# Changing Side Chains in a Nanobody Against a DUF721 Domain

The target is a DUF721 domain-containing protein from Bacteroidota.

Target sequence: MRRNKTITLGEALSDLIREYRLGPGLKEATVIGIWESIAGKVITARTKKTYLKDGVLHIYLTSSVVRNELMMLRESLKAQINSRAGEEVIREIMLH

Starting nanobody, numbered sequentially along the chain: EVQLVESGGGLVQAGGSLRLSCVASGISLGASIVAWYRQPPGNERDWVATILRRLPFYADSVKGRFTVSRDNAKNTLYLQMNSLEPEDTATYYCWDSAEEIWGQGTLVTVSS

Co-folded model of the target and the binder:
Amino acid sequence: MRRNKTITLGEALSDLIREYRLGPGLKEATVIGIWESIAGKVITARTKKTYLKDGVLHIYLTSSVVRNELMMLRESLKAQINSRAGEEVIREIMLH
Amino acid sequence: EVQLVESGGGLVQAGGSLRLSCVASGISLGASIVAWYRQPPGNERDWVATILRRLPFYADSVKGRFTVSRDNAKNTLYLQMNSLEPEDTATYYCWDSAEEIWGQGTLVTVSS
Repeated sequence: MRRNKTITLGEALSDLIREYRLGPGLKEATVIGIWESIAGKVITARTKKTYLKDGVLHIYLTSSVVRNELMMLRESLKAQINSRAGEEVIREIMLH
Repeated sequence: EVQLVESGGGLVQAGGSLRLSCVASGISLGASIVAWYRQPPGNERDWVATILRRLPFYADSVKGRFTVSRDNAKNTLYLQMNSLEPEDTATYYCWDSAEEIWGQGTLVTVSS
């Protein structure tokens, strides 16, 4: 059985690849990279670990003072991450 | 359109002071992580200071001499530079996390 594609070939391939093979690992690495670019060396040096699960970006900080200041910026930082990604890649940031 | 415009640079003698300003438009600096960098002539861009809301951080080479601050009402980032040394000669840039953009920079020349 053959099928014709009717939208752009690039769009159809992107959807297929997204559905079949490129799972949460590539998305996670992309999101973490964007976060590290936004945060800079100063905040990254005070970060214990970072991971993405169920649309929530989890960030573990070694400094409670830094964590408290970042909490005040959570909504803005979420918006910056999603803007850089060009789509909503996270729905929430959780600071630990 | 997002813009960062640095000003306040100039020629100053060693031991002198300057205050740099960075005015932002199109974004709110209060909602961003903001920083100062500098590029000495013929060298790479070096980090100088960062302000995370109200929490400042400094490079070791400027600690105790430079003060970063922000006036959210004026959407302006400042760098107060005291006890300037010839090694502080550089073009100073402000940076904002929201757009990862740089201004044109402002040249600081410290003479002995």

All structures and outcomes below were computed by models, and none has been tested at the bench.

## G30L + L52I + A98S

The first round changed G30 in CDR1, L52 in CDR2 and A98 in CDR3. Predicted binding was essentially unchanged, so the starting design remained the current lead. L52 had rested on the target's I43, E69 and L70, whereas I52 kept only I43. S98 preserved both the backbone hydrogen bond to Q80 and the packing against it, and L30 merely grazed L73, as G30 had. The binder's T50 also came to rest on V42. Isoleucine is as greasy as leucine and similar in size, which may be why the round cost so little.

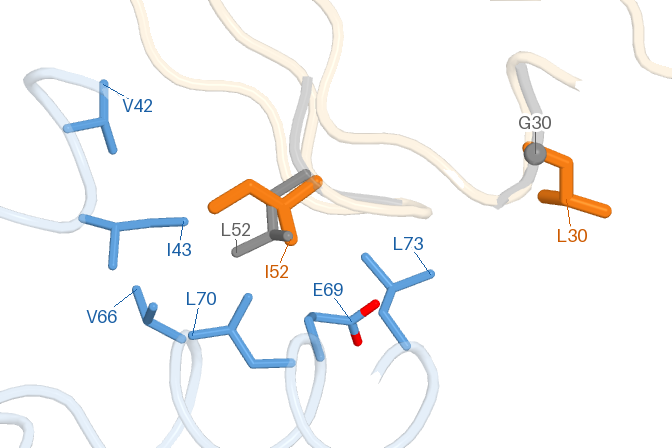
Close-up of L52I and G30L, with the old side chains in gray, the new ones in orange and target residues V42, I43, V66, E69, L70 and L73 in blue. The close-ups each come from a single predicted structure, whose polar contacts are dashed; the description keeps to bonds found in a majority of the models.

## L52F + L55M + S97Y

Two CDR2 leucines and a CDR3 serine were replaced next. Predicted binding was far weaker, and the current lead stayed in place. In that lead, L52 covered I43, E69 and L70, while L55 lay against V65, V66 and E69. S97 touched I38, made a side-chain hydrogen bond to Q80 and offered its backbone to R84. The model found no reliable placement for the variant, so its new contacts cannot be read. One plausible reason is crowding, since phenylalanine and tyrosine are much bulkier than the leucine and serine they replaced.

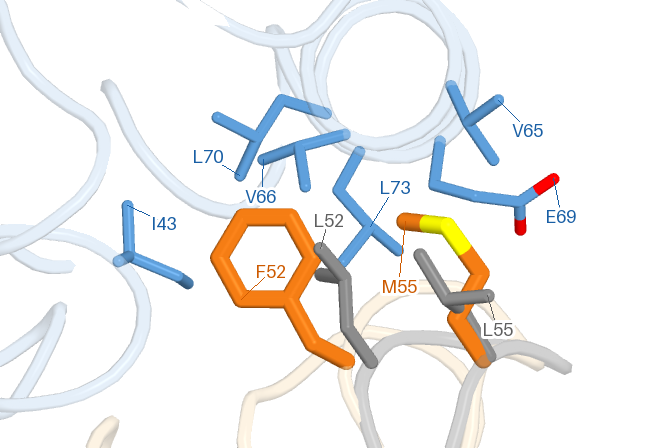
L52F and L55M, with the variant laid onto the earlier design's pose, near target residues I43, V65, V66, E69, L70 and L73.

## G30K + S32T + L55F

This round altered two CDR1 positions, G30 and S32, together with L55 in CDR2. The variant scored below the current lead, which was kept. F55 still lay on V65 and E69 but lost V66. T32 kept only a light touch on Q80, where S32 had also brushed L73, and K30 did no more at L73 than glycine had. T50 again gained V42, without rescuing the result. The broad aromatic ring may simply suit this spot less well than leucine's compact side chain.

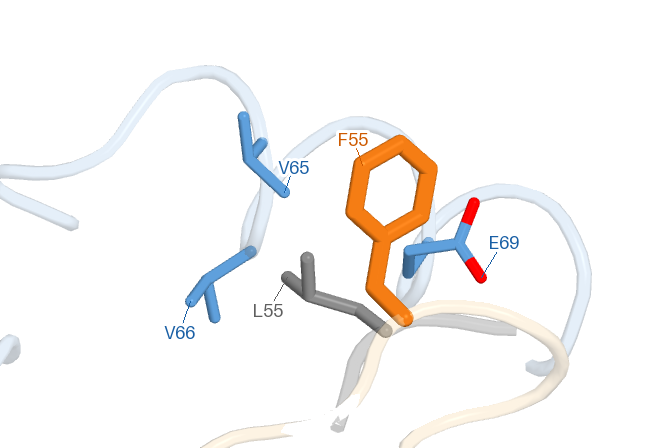
Close-up of L55F beside target residues V65, V66 and E69.

## A31P + I33E + L55W + S97N

Four changes came together here: A31P and I33E in CDR1, L55W in CDR2 and S97N in CDR3. Predicted binding was reduced, and nothing was carried forward. The binder settled in a different pose. I33 had packed against I38 and I43, but E33 lay on L22 and its side chain hydrogen-bonded to the backbone of G23. N97 bonded with R21 through both its side chain and its backbone. P31 and W55 held no lasting contact, so A31's backbone bonds to S76 and Q80 were gone. A charged glutamate is probably a poor match for the greasy surface that I33 had covered.

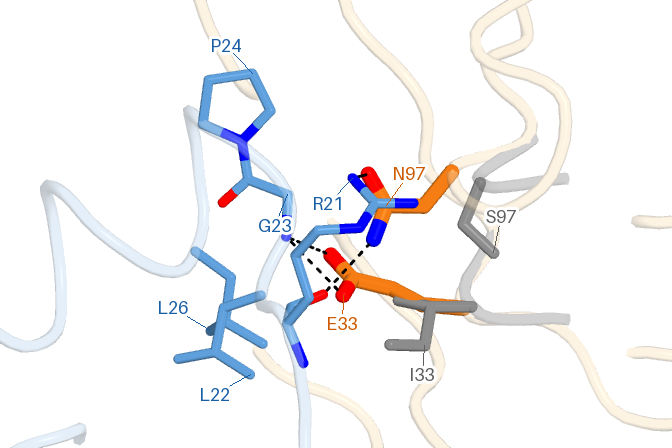
I33E and S97N, with the old binder laid onto the new pose, near target residues R21, L22, G23, P24 and L26.

## G30M + T50V + W95S

The next changes fell in CDR1 (G30M), CDR2 (T50V) and CDR3 (W95S). Together they were predicted to be damaging, though not drastically, and the current lead held. V50 did gain packing on V42, which T50 had only grazed. M30 changed nothing at L73, while S95 lost the light touch that W95 had on S37 and I38. Backbone hydrogen bonds also disappeared: A31 and A98 each lost theirs to Q80, and S97 lost its bond to R84. Those losses may have outweighed the small greasy gain at V42.

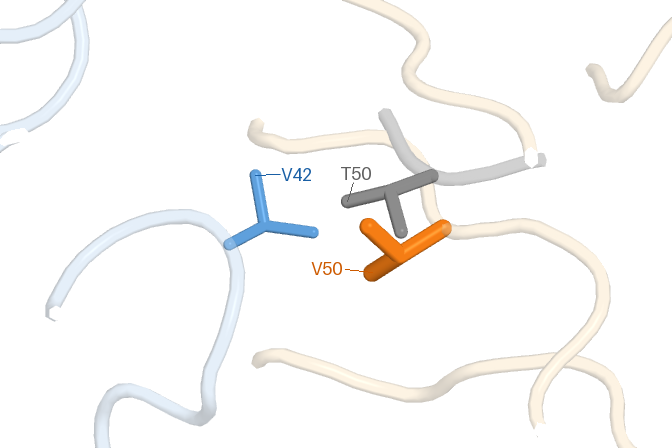
Close-up of T50V beside target residue V42.

## A31L + S32H + A98S

Neighboring CDR1 residues A31 and S32 were changed along with A98 in CDR3. Predicted binding was stronger, and all three changes entered the new current lead. L31 kept its backbone hydrogen bond to S76 but lost the one to Q80. H32 packed against Q80, where S32 had only skimmed it and L73. S98 kept its backbone bond to Q80 but not the packing. The larger histidine may have helped by covering more of Q80, yet the contacts leave much of the gain unexplained, and no single change can be credited.

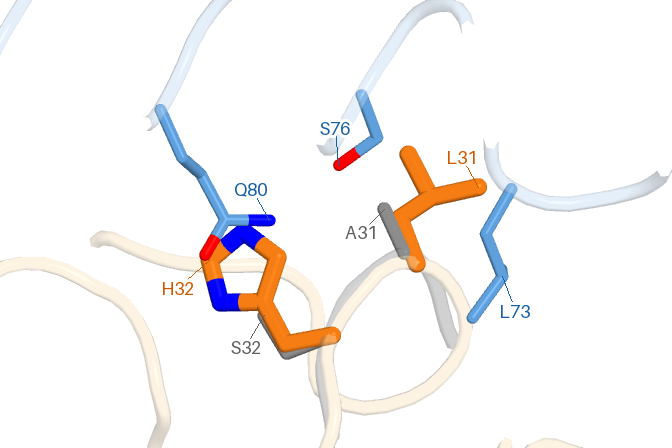
Close-up of A31L and S32H beside target residues L73, S76 and Q80.

## G30A + H32S + E99K + E100D

This round returned position 32 to serine, put alanine at 30, and changed two neighboring CDR3 acids, E99 and E100. Predicted binding improved again. The new current lead therefore carried A30, L31, S32, S98, K99 and D100. E100 had been hydrogen-bonded to S37, while D100 packed on R84 and formed a salt bridge with it. L31 regained its backbone bond to Q80, and both I33 and W95 now rested on I38. S32 went back to grazing L73 and Q80, A30 touched L73 as lightly as glycine had, and K99 lost a faint contact with S83 and R84. The pairing of opposite charges between D100 and R84 is a likely contributor, but the four changes were not separated.

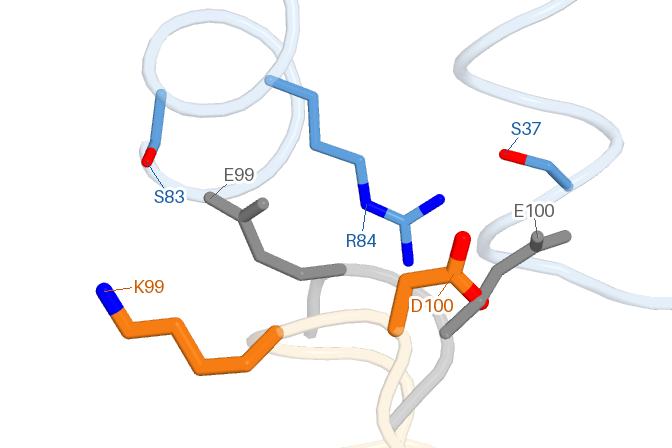
Close-up of E100D and E99K beside target residues S37, S83 and R84.

## L52Q + R54E + S98D

Two CDR2 residues, L52 and R54, were changed together with S98 in CDR3. The variant scored far below the current lead, which was retained. In that lead, L52 covered I43, E69 and L70, R54 formed a salt bridge with E69, and S98 packed on Q80 while its backbone bonded to it. No trustworthy placement emerged for the variant, so its contacts remain unknown. E54 would bring a negative charge toward the negative E69, and that repulsion may be part of the loss.

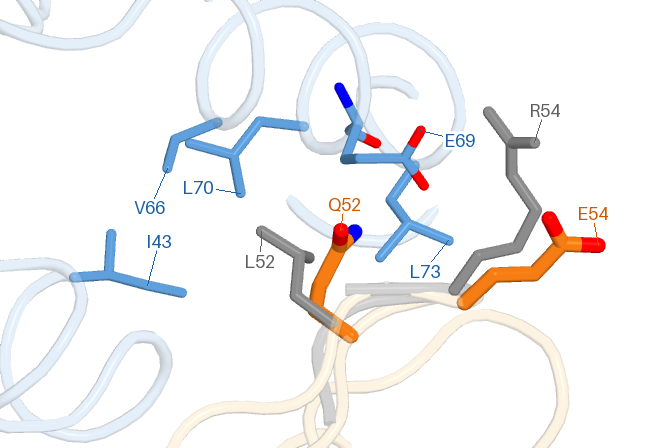
L52Q and R54E, with the variant laid onto the earlier design's pose, near target residues I43, V66, E69, L70 and L73.

## S28A + L31S + I33L + R53N

Three CDR1 changes, S28A, L31S and I33L, were combined with R53N in CDR2. Predicted binding fell sharply, and the current lead was unchanged. The binder adopted another pose. R53 had packed on E69, M72 and L73 and formed a salt bridge with E69. N53 instead rested on G40, its side chain hydrogen-bonded to the backbone of S37. L33 left I38 and I43 for E69, and S31 only brushed V42, losing the backbone bonds to S76 and Q80. Position 28 had no steady contact before or after. Asparagine carries no charge to pair with E69, which may have weakened the hold on the original site.

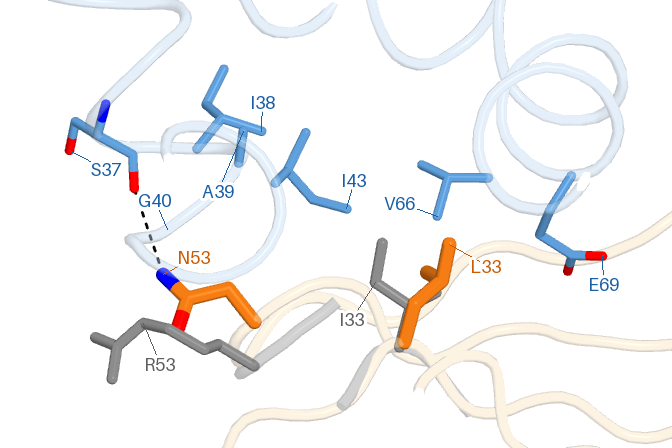
I33L and R53N, with the old binder laid onto the new pose, near target residues S37, I38, A39, G40, I43, V66 and E69.

## I33V + T50V + R54K

One CDR1 change, I33V, joined two in CDR2, T50V and R54K. The set was predicted to be severely damaging, and the current lead stood. V33 only skimmed I38 and L77, whereas I33 had packed firmly on I38 and I43. V50 kept the contact with V42 that T50 already made. K54 held E69 through a backbone hydrogen bond, but the salt bridge was gone. A new salt bridge between the binder's D46 and the target's K41 did not make up for this. Valine is smaller than isoleucine, so it may have left the greasy patch less well covered.

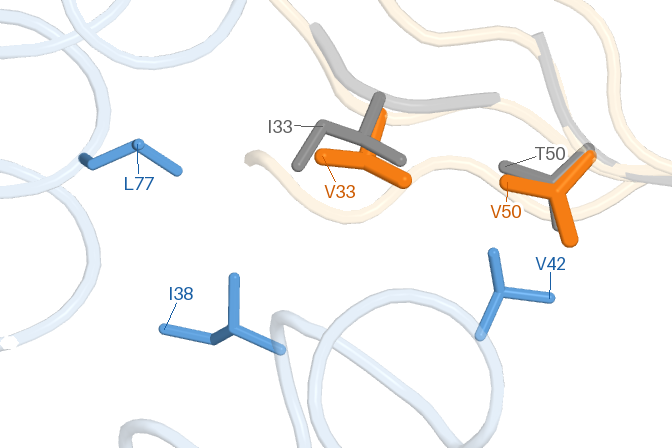
I33V and T50V, with the old binder laid onto the new pose, near target residues I38, V42 and L77.

## A30V + L52I + R53M + S97Q

Changes here spanned all three loops: A30V in CDR1, L52I and R53M in CDR2, and S97Q in CDR3. Predicted binding was much weaker, leaving the current lead as it was. M53 still packed on E69, M72 and L73 but lost the salt bridge. I52 lay on V42 and I43, giving up E69 and L70. The side chain of Q97 bonded to Q80 and to the backbone of I38, but the packing on I38 and the backbone bond to R84 vanished. Elsewhere, L31 lost both backbone bonds, I33 traded I38 for L73, and V30 lost its faint touch on L73. Methionine can fill space as arginine does, but it has no charge to offer E69, a probable part of the cost.

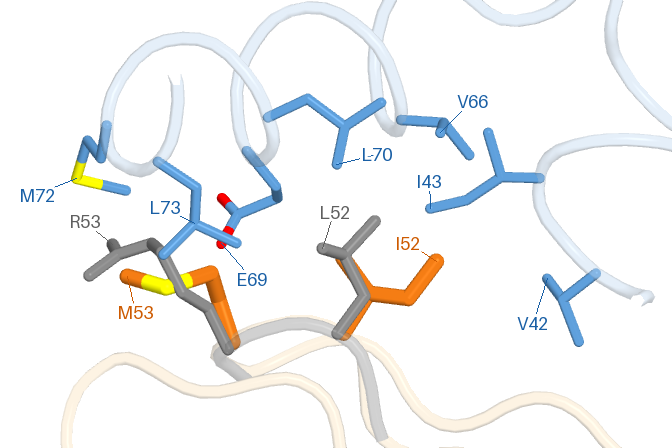
Close-up of L52I and R53M beside target residues V42, I43, V66, E69, L70, M72 and L73.

## I33M + L52I + L55F

I33 in CDR1 and the CDR2 pair L52 and L55 were each exchanged for another greasy residue. Even so, predicted binding was greatly reduced, and the current lead was kept. M33 still covered I38 and I43, I52 lost only L70, and F55 lost only V66. The pose shifted, however, and CDR3 suffered: W95 left I38, S97 lost its side-chain bond to Q80, and S98 lost its backbone bond to the same residue. Greasy character alone was evidently not enough, and the altered shapes may have disturbed the fit.

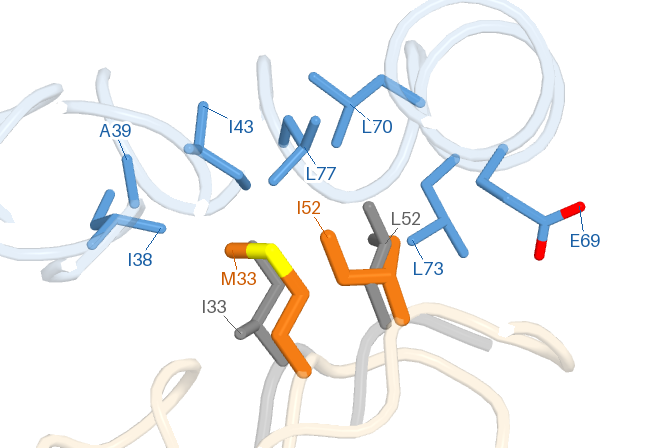
Close-up of I33M and L52I beside target residues I38, A39, I43, E69, L70, L73 and L77.

## L31F + F57L + S98Y

One residue in each loop changed: L31 in CDR1, F57 in CDR2 and S98 in CDR3. The result scored far below the current lead, which remained. L57 touched only V42, where F57 had also covered R46 and V66. F31 gained packing on L73 and kept its backbone bond to S76, but lost the one to Q80. Y98 made the same contacts with Q80 as serine. R53 and L55 gained backbone bonds to E69, though R53 no longer packed on L73. Leucine's smaller size probably explains the narrower coverage at position 57.

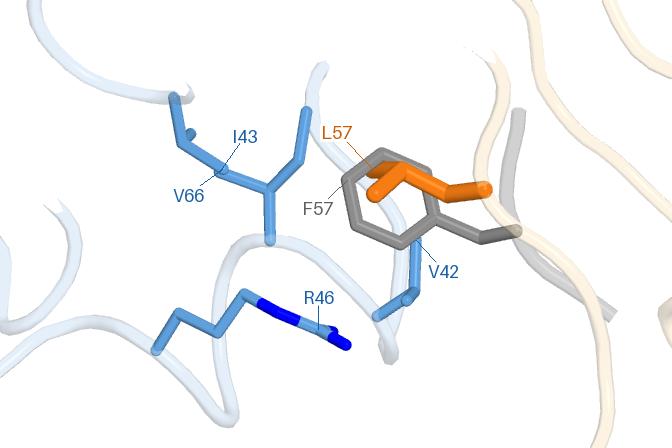
Close-up of F57L beside target residues V42, I43, R46 and V66.

## A30I + S32A + L52E + S97Y

A30 and S32 in CDR1, L52 in CDR2 and S97 in CDR3 were all replaced. Predicted binding dropped by a wide margin, and the current lead was not displaced. The model gave no dependable position for the variant, so only the former contacts can be described. A30 and S32 had touched the target lightly, while L52 and S97 were anchors, the first on I43, E69 and L70, the second on I38, Q80 and R84. A glutamate at position 52 would set a negative charge among greasy residues and close to E69, a likely liability.

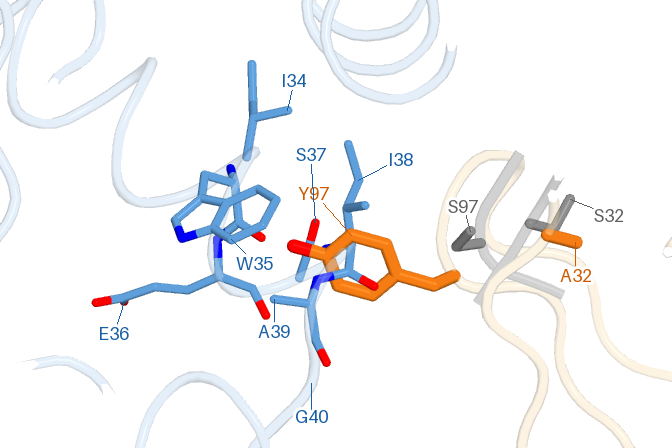
S97Y and S32A, with the variant laid onto the earlier design's pose, near target residues I34, W35, E36, S37, I38, A39 and G40.

## S32G + L52K + F57G + D100Y

This combination changed S32 in CDR1, L52 and F57 in CDR2, and D100 in CDR3. It was predicted to bind far more weakly, so the current lead carried on. The variant could not be placed with any confidence. In the lead, F57 covered V42, R46 and V66, L52 covered I43, E69 and L70, and D100 held R84 by a salt bridge. Glycine has no side chain with which to replace phenylalanine's coverage, which may account for some of the loss.

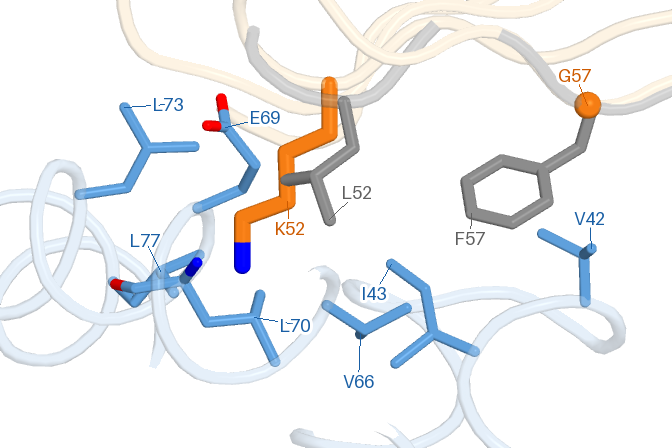
L52K and F57G, with the variant laid onto the earlier design's pose, near target residues V42, I43, V66, E69, L70, L73 and L77.

## I33L + R54D + L55I + S98A

I33 in CDR1, R54 and L55 in CDR2, and S98 in CDR3 changed together. Predicted binding was much reduced, and the current lead survived. The binder again took up a different pose. L33 lay on I43 and E69, having lost I38. I55 moved from V65, V66 and E69 to I38 and Q80, and the backbone of A98 bonded to R46 instead of Q80. D54 made no steady contact, so the salt bridge between R54 and E69 was lost. Aspartate shares E69's negative charge and would be expected to avoid it.

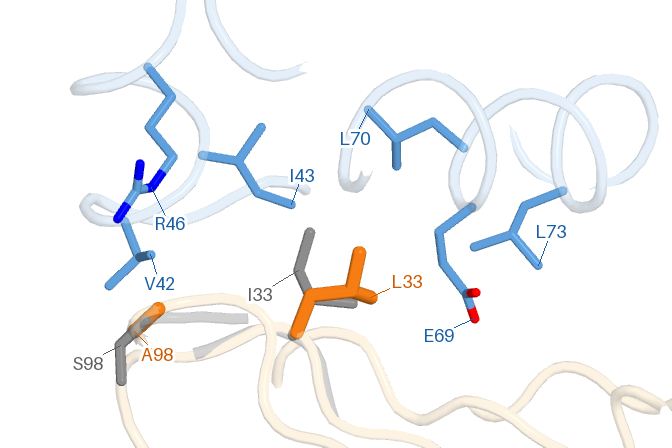
I33L and S98A, with the old binder laid onto the new pose, near target residues V42, I43, R46, E69, L70 and L73.

## L31K + F57V + S97F

L31 in CDR1, F57 in CDR2 and S97 in CDR3 were the next to change. Predicted binding was far weaker than that of the current lead, which was retained. With no reliable placement for the variant, its contacts cannot be compared. What was at stake was L31's backbone bonding to S76 and Q80, F57's cover over V42, R46 and V66, and S97's links to I38, Q80 and R84. Phenylalanine's side chain cannot form the hydrogen bond that serine made to Q80, a plausible part of the penalty.

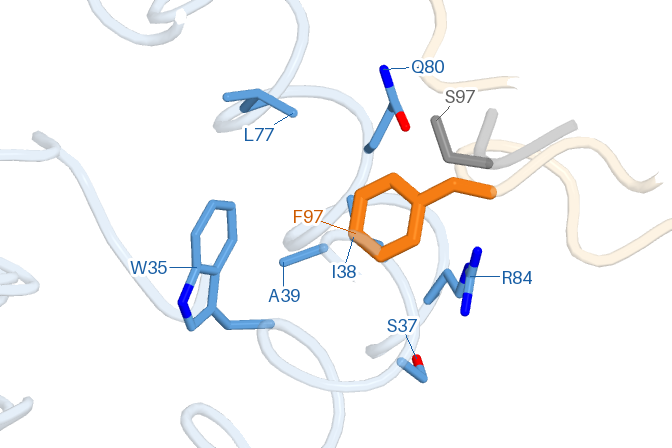
S97F, with the variant laid onto the earlier design's pose, near target residues W35, S37, I38, A39, L77, Q80 and R84.

## L52G + R53L + L55F + S98D

Three adjacent parts of CDR2, L52, R53 and L55, were altered along with S98 in CDR3. The variant scored far below the current lead, and none of it was kept. It too lacked a trustworthy placement. In the lead, R53 packed on E69, M72 and L73 and formed a salt bridge with E69, flanked by L52 and L55 on their greasy neighbors, while S98 met Q80. Leucine at position 53 cannot pair with E69's charge, which may have contributed.

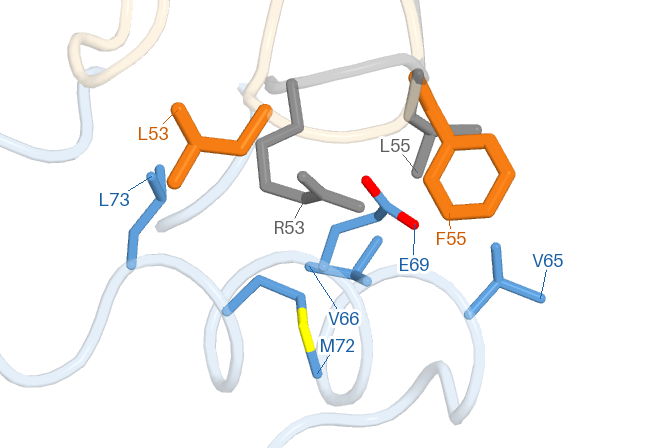
R53L and L55F, with the variant laid onto the earlier design's pose, near target residues V65, V66, E69, M72 and L73.

## I33M + T50I + S97L + D100L

This round put greasy residues at I33 in CDR1, T50 in CDR2, and S97 and D100 in CDR3. Predicted binding was again far weaker, and the current lead was unchanged. No dependable pose emerged. The lead had I33 on I38 and I43, T50 on V42, S97 bonded to Q80 and R84, and D100 paired with R84. Leucine has no charge to replace aspartate's at R84, so the loss of that salt bridge is one likely reason.

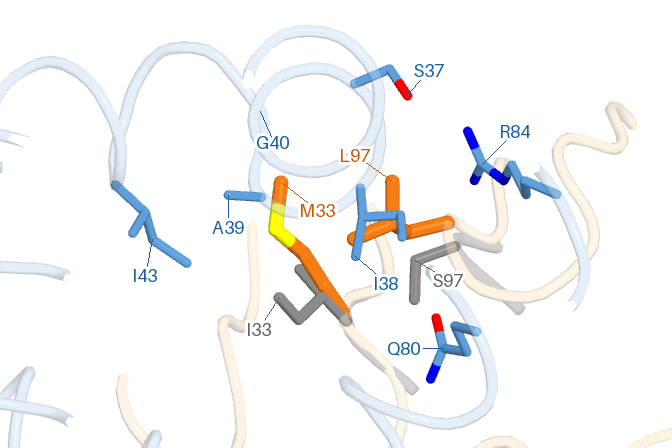
I33M and S97L, with the variant laid onto the earlier design's pose, near target residues S37, I38, A39, G40, I43, Q80 and R84.

## The Final Design

The best design overall was the one that emerged from the G30A + H32S + E99K + E100D round. It differs from the start by G30A, A31L, A98S, E99K and E100D, and its predicted binding is far stronger. The model places its interface with confidence.

Final nanobody: EVQLVESGGGLVQAGGSLRLSCVASGISLALSIVAWYRQPPGNERDWVATILRRLPFYADSVKGRFTVSRDNAKNTLYLQMNSLEPEDTATYYCWDSSKDIWGQGTLVTVSS

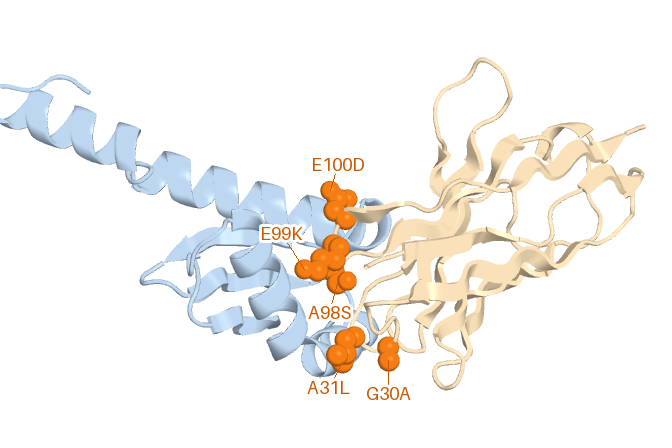
The whole final complex, with the target in pale blue, the binder in pale orange, and the side chains that differ from the start as orange spheres.

## What This Target Wants from a Binder

The predictions favor a greasy center flanked by charge pairs. I33 covers I38 and I43, L52 covers I43, E69 and L70, L55 covers V65, V66 and E69, and F57 covers V42, R46 and V66. Shape seems to matter as well as greasiness: every replacement tried at 33, 55 and 57 came in a round that lost ground, even when the new residue was also greasy. At 52, isoleucine appeared once in a round that broke even and twice in large losses, while polar, charged or glycine replacements appeared only in large losses.

Arginines suit positions 53 and 54, where both pair with the acidic E69. Neutral residues at 53, and lysine or acids at 54, all came with large losses. At position 100, an acid suits R84. Aspartate was part of an improvement, whereas tyrosine and leucine were not.

Position 97 favors a small serine that can touch I38 and bond to both Q80 and R84, as larger replacements there all accompanied losses. Serine at 98 was level in one round and part of a gain in another, while aspartate, tyrosine and alanine there came with large losses. Leucine at 31 is favored too, though its visible contacts come from the backbone, so the benefit of its side chain remains unexplained.

These lessons carry a shared doubt. Changes were always made in groups, so no position's effect was isolated. The safest reading is to keep the greasy center and the charge pairs intact, avoid acids near E69 and bulk at 97, and test further changes one at a time.